# Side-chain changes in a minibinder against a DUF4878 protein

The target is a bacterial DUF4878 domain-containing protein.

Target sequence: MKKYMMIVSLLFLSACKNEDIQKSVKNCLNELSNQPSEAVFDKCFYYENEFQRQLSINFENVLPKLFNNYGGIAEIKVDILNSSNNSAEVQIITKFNNGFVKNEKRKMVKIDNLWKMSADIIK

Starting binder sequence: MKKEKKKKPSPKDRQRVINFFEDVLENATDPKDRKFLKKAVKKYVALAKAASTALESANVFGDFMKDLADYIIKNH

Predicted structure:
């Protein structure tokens, strides 16, 4: 009994971490599609420098228009390719209501207990 | 913040913005989209090269994204 409870607890902890990562991505993409703001960008992304942050925030005025042009988000799938305590790599598949599918890979880092996506809009 | 926005953009950051504009054109396959993008990228690369502050450079990027979004909406 104790052996199985320890194994179940370890599986549960891994599933909770993966759920936190997936939830962060899904919440961020939904917020960015509906009501992006400087606060949403800072919550959802980490930046190399202030200039990259300024460039990313410039999407605020165009993101709702672009997502609405595709009919809005229909489904978000987040596959975790690898993870550690404070980092992850994910594959994000976003399906739009017009049938368009976006597939992207992103690095993620846990900062102050928040899973943030890399802001690799400009390399 | 205001002081950083008035600073000259680094050569690396300026080139990153220019590379982004050129990559958008390179990845476009529809001939109508490419015709629009050739004109837009030529304009905004020139503006990015002329930008004297980080704020101006960020505004050039934002204006490109606005024109691109408007084009997509009009043609879809």
């Amino acid at each position: 009994m104790k052996k199985y409870m320890m194994i179940v607890s370890l599986l549960f902890l891994s599933a909770c971490k993966n759920e936190d990562i997936q939830k962060s991505v899904k919440n961020c993409l939904n917020e960015l599609s509906n009501q992006p703001s400087e606060a949403v960008f800072d919550k959802c992304f980490y930046y190399e420098n202030e200039f990259q942050r300024q460039l990313s925030i410039n999407f605020e005025n165009v993101l709702p228009k672009l997502f609405n042009n595709y009919g809005g988000i229909a489904e978000i799938k987040v596959d975790i390719l690898n993870s550690s305590n404070n980092s992850a790599e994910v594959q994000i598949i976003t399906k739009f209501n017009n049938g368009f599918v976006k597939n992207e890979k992103r690095k993620m880092v846990k900062i102050d207990n928040l899973w943030k996506m890399s802001a690799d809009i400009i390399k | 913040m205001k002081k950083e926005k008035k600073k000259k953009p680094s050569p690396k950051d300026r080139q990153r913005v220019i590379n982004f504009f050129e990559d958008v054109l390179e990845n476009a396959t529809d001939p109508k989209d490419r015709k629009f993008l050739k004109k837009a990228v030529k304009k905004y690369v020139a503006l990015a090269k002329a930008a004297s502050t980080a704020l101006e450079s960020a505004n050039v990027f934002g204006d490109f994204m606005k024109d691109l979004a408007d084009y997509i909406i009009k043609n879809h």

All structures and binding outcomes described here are computed, and none is measured.

## The N-terminal loop and the early part of helix 3

If K5L and S57L are made in the starting binder, binding to the target is likely to be far better. In the binder's N-terminal loop, K5 only grazes target Q54, whereas L5 packs against target E50 and Q54. On helix 3, L57 keeps the serine's contact with target F51 but offers the ring more nonpolar surface. Binder L55 and A58 also settle against target Q54, and A58 reaches target F51. Better hydrophobic packing is a plausible cause, although neither change is tested alone. Both are carried forward in the running best.

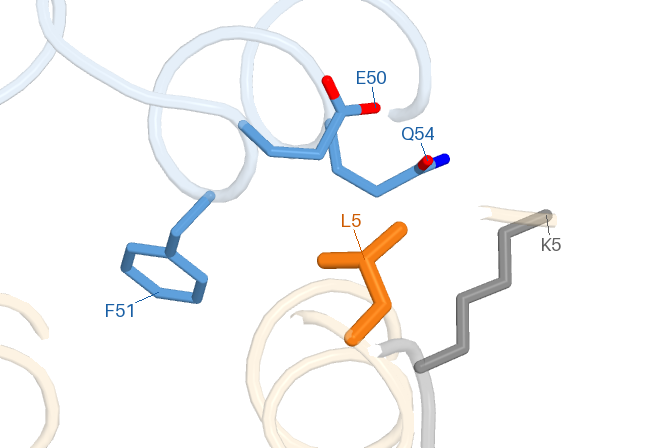
K5L beside target E50, F51 and Q54, with the old side chain in gray, the new one in orange and target residues in blue. Throughout, dashed lines are the polar contacts of just the one model drawn; the text goes by what most predictions agree on, which may be fewer bonds.

The modeled complex suggests that L57Y with K66A, versus the running best, leaves binding about the same. Tyrosine rests on target F51 as leucine does, and binder position 66, further along helix 3, only brushes target V62 before and after. Binder D13 gains hydrogen bonds to target N49 and Q52, while binder A58 loses target F51. Neither change is kept.

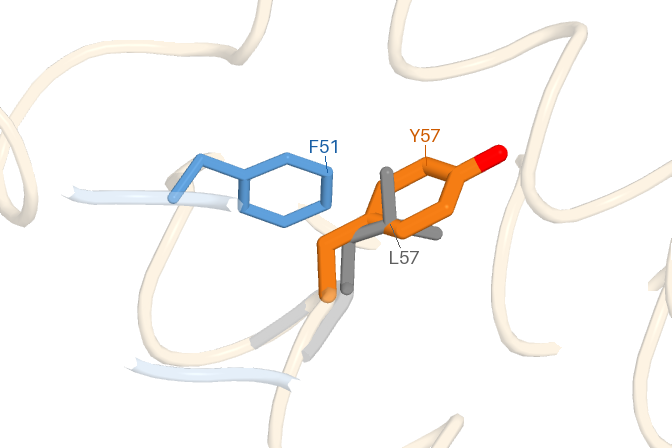
L57Y beside target F51.

N59L with H76Y likely makes the design a looser binder than the running best. On helix 3, binder N59 hydrogen-bonds to target N58, which a leucine side chain cannot do. The binder's C-terminal residue stays at the fringe of target N69 as either histidine or tyrosine. The lost bond is the visible difference, but the mutant does not separate the two changes.

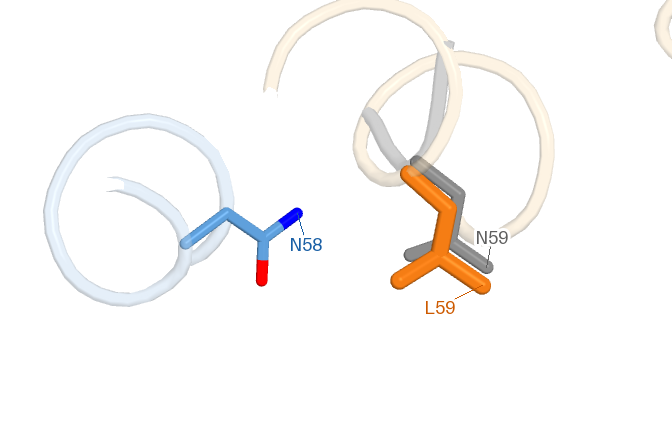
N59L beside target N58.

L5K with L57V is a large predicted loss for binding. The restored lysine has no stable contact, so the leucine's packing against target E50 and Q54 disappears. The smaller V57 still meets target F51, but binder A58 loses that ring, binder L55 leaves target Q54, and binder N59 no longer bonds to target N58. The two leucines appear to support the packing around them.

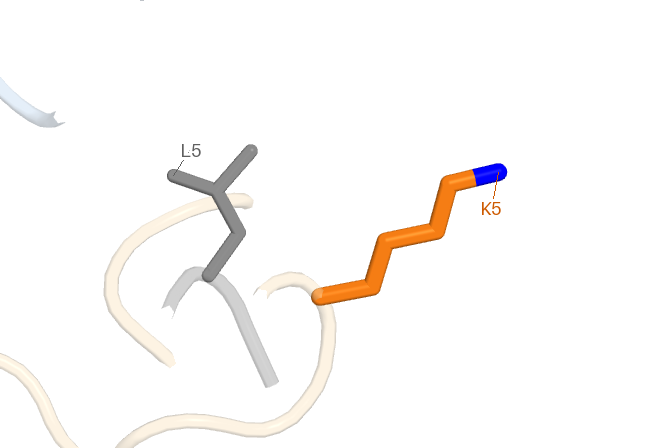
L5K, with the old binder laid onto the new pose and no target residue near enough to draw.

Predicted binding with A54M and A58T holds. Both helix 3 side chains grow: M54 packs against target F51, which alanine hardly reaches, and T58 adds target L55 to that position's contacts. Binder E4 also engages target N49 and E50. However, binder D13 and V17 lose target F51, so the mutant may simply trade one set of contacts for another. The running best stands.

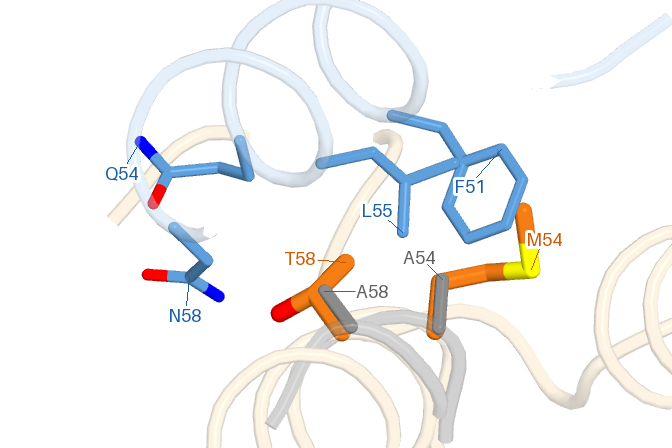
A58T and A54M with target F51, Q54, L55 and N58.

## The face formed by helices 1 and 3

The mutant with L5E and F61G is worth a look, because it greatly impairs predicted binding. Binder F61, on helix 3, spans target L55, I121 and I122, and glycine leaves this hydrophobic patch almost untouched. Glycine also tends to destabilize helices. In the binder's loop, E5 gives up the leucine's packing and may be repelled by target E50. Either change could account for much of the loss.

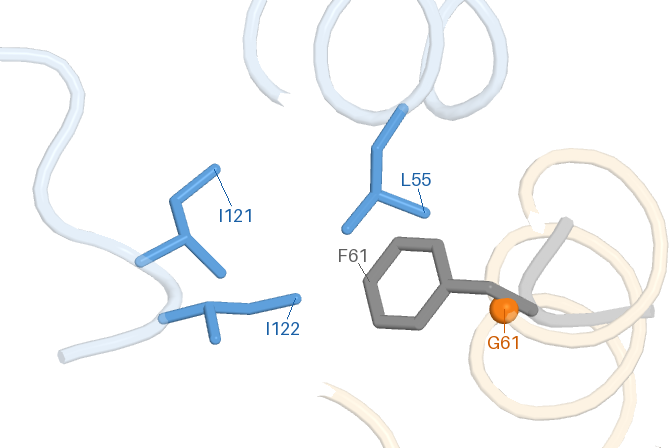
F61G with target L55, I121 and I122.

If R16K and A54S are made, binding is likely to be comparable to that of the running best. On helix 1, binder R16 hydrogen-bonds to the backbone of target I122 and K123, while lysine only skims them. Binder position 54 remains marginal to target F51. The arginine's bonds therefore seem dispensable here, but neither change is adopted.

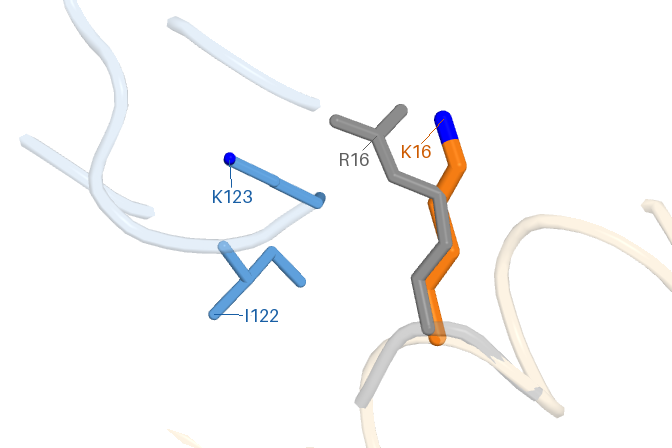
R16K beside target I122 and K123.

The modeled complex suggests that A54P with I72F, versus the running best, loosens binding. Late in helix 3, binder I72 lies against target L66, and the larger phenylalanine meets target Y70 instead. P54 has as little contact with target F51 as alanine, but proline may distort the helix. That would fit binder A58 losing both target F51 and its backbone hydrogen bond to target N58.

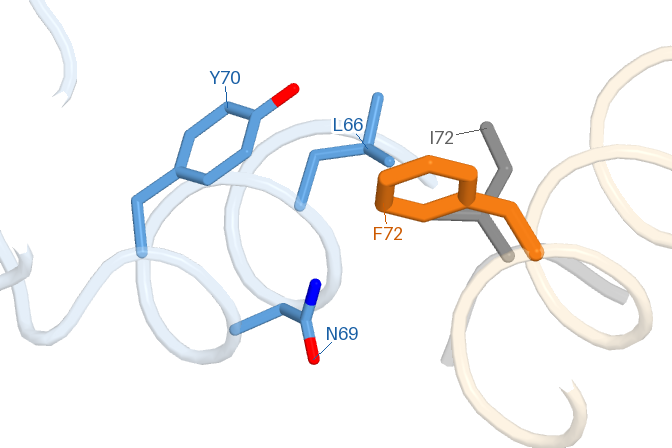
I72F with target L66, N69 and Y70.

D13W with N59L likely gives a looser binder than the running best. On helix 1, tryptophan extends the aspartate's contact with target F51 to target Q52, L55 and I122, while binder L59 again forfeits the hydrogen bond to target N58. Both mutants containing N59L fare worse, which casts suspicion on that leucine and leaves the tryptophan's own effect unknown.

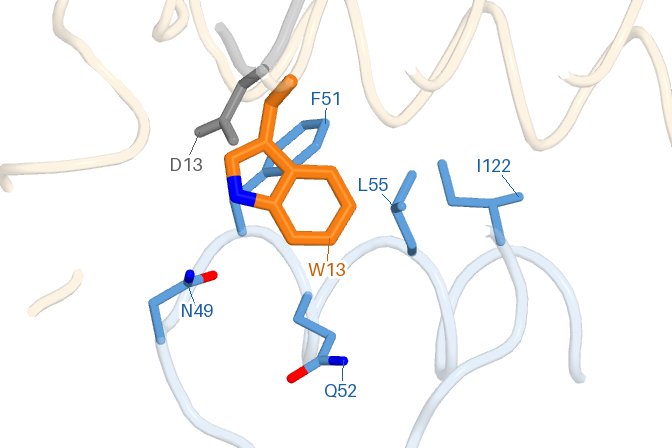
D13W with target N49, F51, Q52, L55 and I122.

## Helix 3 along the target's helical surface

K66E with A69V is a predicted gain for binding. Binder K66 has only a glancing contact with target V62, whereas E66 forms a salt bridge with target K65, replacing a like charge with an opposite one. Binder V69 keeps the alanine's contacts with target V62 and L66 and also reaches target K65. Elsewhere, binder E4 gains contact with target E50. Charge pairing and fuller packing may both contribute, and both changes enter the running best.

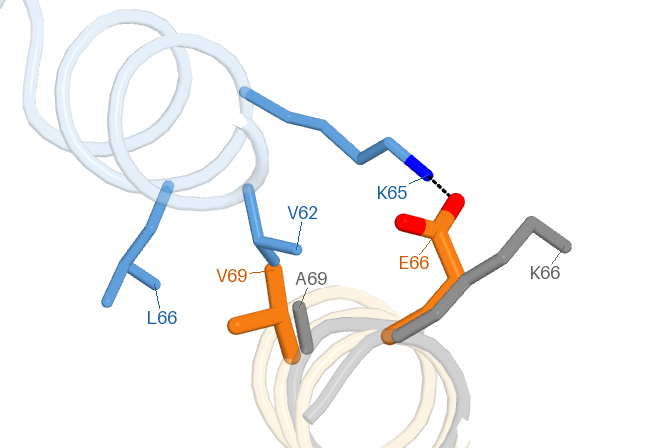
A69V and K66E with target V62, K65 and L66.

Modeled binding with A54Y and N59H holds at the level of this new running best. Binder Y54 gains packing against target F51, while binder H59 loses the hydrogen bond to target N58. The effects may cancel, or the bond may matter little, so its loss need not be what explains the N59L mutants. Neither change is retained.

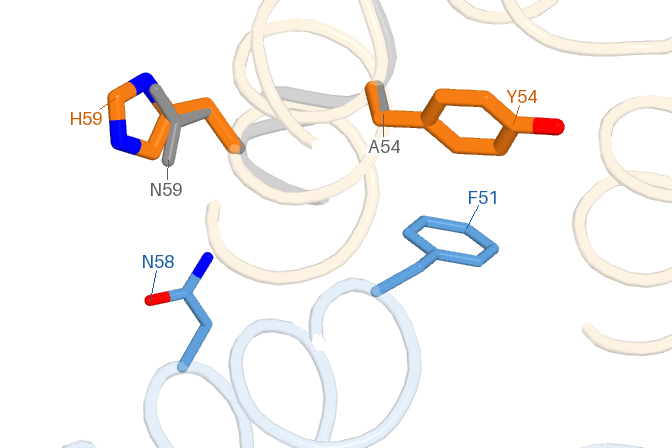
A54Y and N59H with target F51 and N58.

The pairing of A58L and I72A deserves a look, because it severely impairs computed binding. Binder L58 reaches target L55 but loses the backbone hydrogen bond to target N58, and binder A72 is too short to pack against target L66. The binder shifts on the target, and its E4 and L5 lose their packing, although its K12 and R16 gain salt bridges to target E48. Since threonine is tolerated at binder position 58, leucine may exceed the available room, but the truncation at position 72 could matter as much.

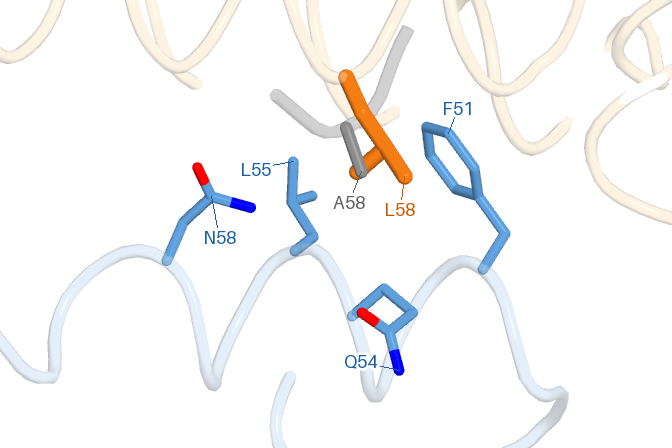
A58L with target F51, Q54, L55 and N58.

## The loop, helix 1 and the far end of helix 3

If L5F and I73Y are made, binding is likely to be far poorer. Binder F5 keeps target E50 and Q54 and adds F51, while binder Y73 retains target K65 and N69 but loses L66. Binder L55 and A58 come away from target Q54, and binder N59 loses its hydrogen bond. The rings may fit less well than the aliphatic side chains they replace. Salt bridges to target E48 again appear without rescuing the mutant.

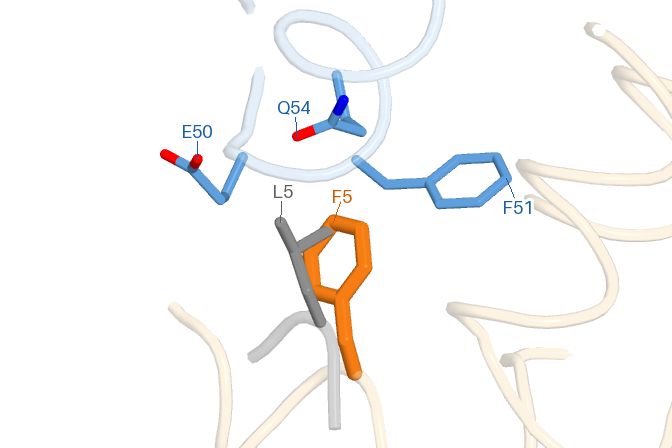
L5F with target E50, F51 and Q54.

The modeled complex suggests that E4D with F20R, versus the running best, weakens binding. In the binder's loop, the shorter D4 loses contact with target E50. On helix 1, F20 covers target I122, whereas arginine only grazes target I121. Binder I73 also loses target L66. A charged group probably suits the isoleucine patch poorly, although the loop change may share responsibility.

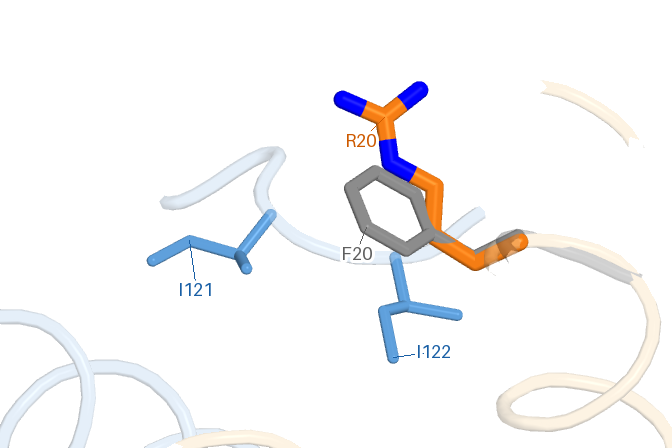
F20R beside target I121 and I122.

K2H with E66I likely makes the binder neither tighter nor looser than the running best. Binder H2 largely gives up the lysine's contact with target E50, and binder I66 exchanges the salt bridge to target K65 for packing against target V62. Nonpolar contact may substitute for the charge pair, or A69V may supply much of the earlier gain. The changes are not carried forward.

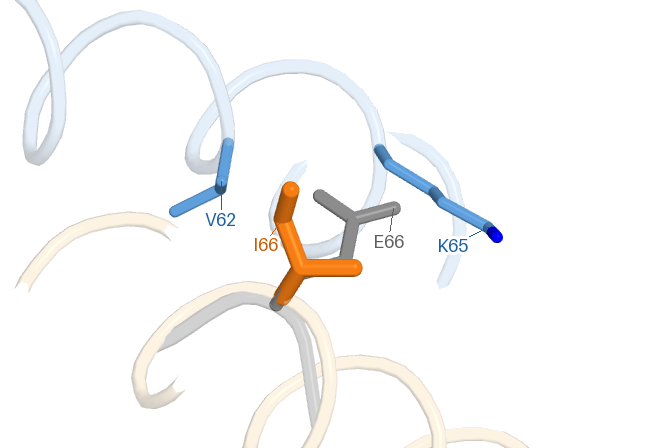
E66I with target V62 and K65.

D13N with K74E is predicted to be binding-neutral. Binder N13 lies against target F51 just as aspartate does, which suggests that this contact needs no negative charge. Binder position 74, on helix 3, makes no lasting contact with either charge. The running best is unchanged.

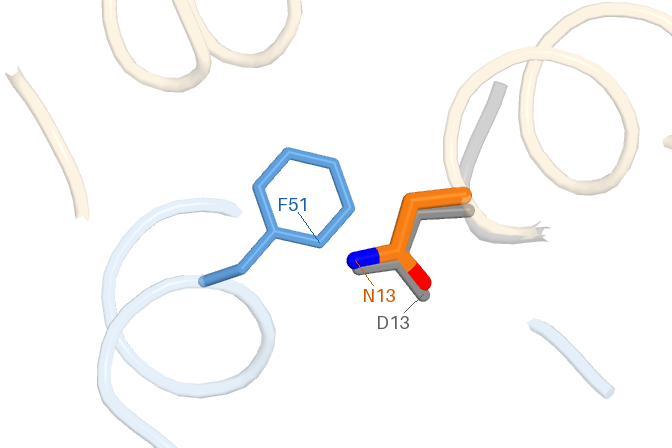
D13N beside target F51.

## The whole interface

The best design overall carries K5L, S57L, K66E and A69V, and is predicted to bind far better than the start, with a confidently modeled interface.

Final binder sequence: MKKELKKKPSPKDRQRVINFFEDVLENATDPKDRKFLKKAVKKYVALAKAASTALELANVFGDFMEDLVDYIIKNH

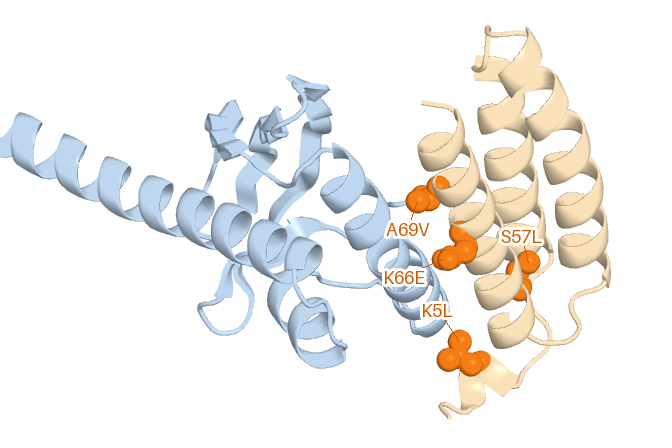
The final complex, with the target in pale blue, the binder in pale orange and side chains that differ from the start as orange spheres.

The predictions favor well-fitted nonpolar side chains over three areas of the target, although paired changes leave each position's share uncertain. Around target E50, F51 and Q54, they favor leucine at binder position 5, leucine or tyrosine at 57, and a compact alanine or threonine at 58. Over target L55, F59, I121 and I122, they favor keeping binder F20 and F61. Along target V62, K65 and L66, they favor binder V69, I72 and I73, with position 66 supplying either glutamate for a salt bridge or isoleucine for packing.

Conservative changes at binder positions 13 and 16 appear tolerated, as do several side chains at 54. The changes to avoid are those that recur or disturb contacts in the poorer predictions: a charge at binder position 5 or 20, truncation at 61 or 72, aromatic rings at 5, 72 or 73, proline at 54, and leucine at 58 or 59. Added bulk is not favored merely because it reaches more of the target, particularly when existing packing is lost.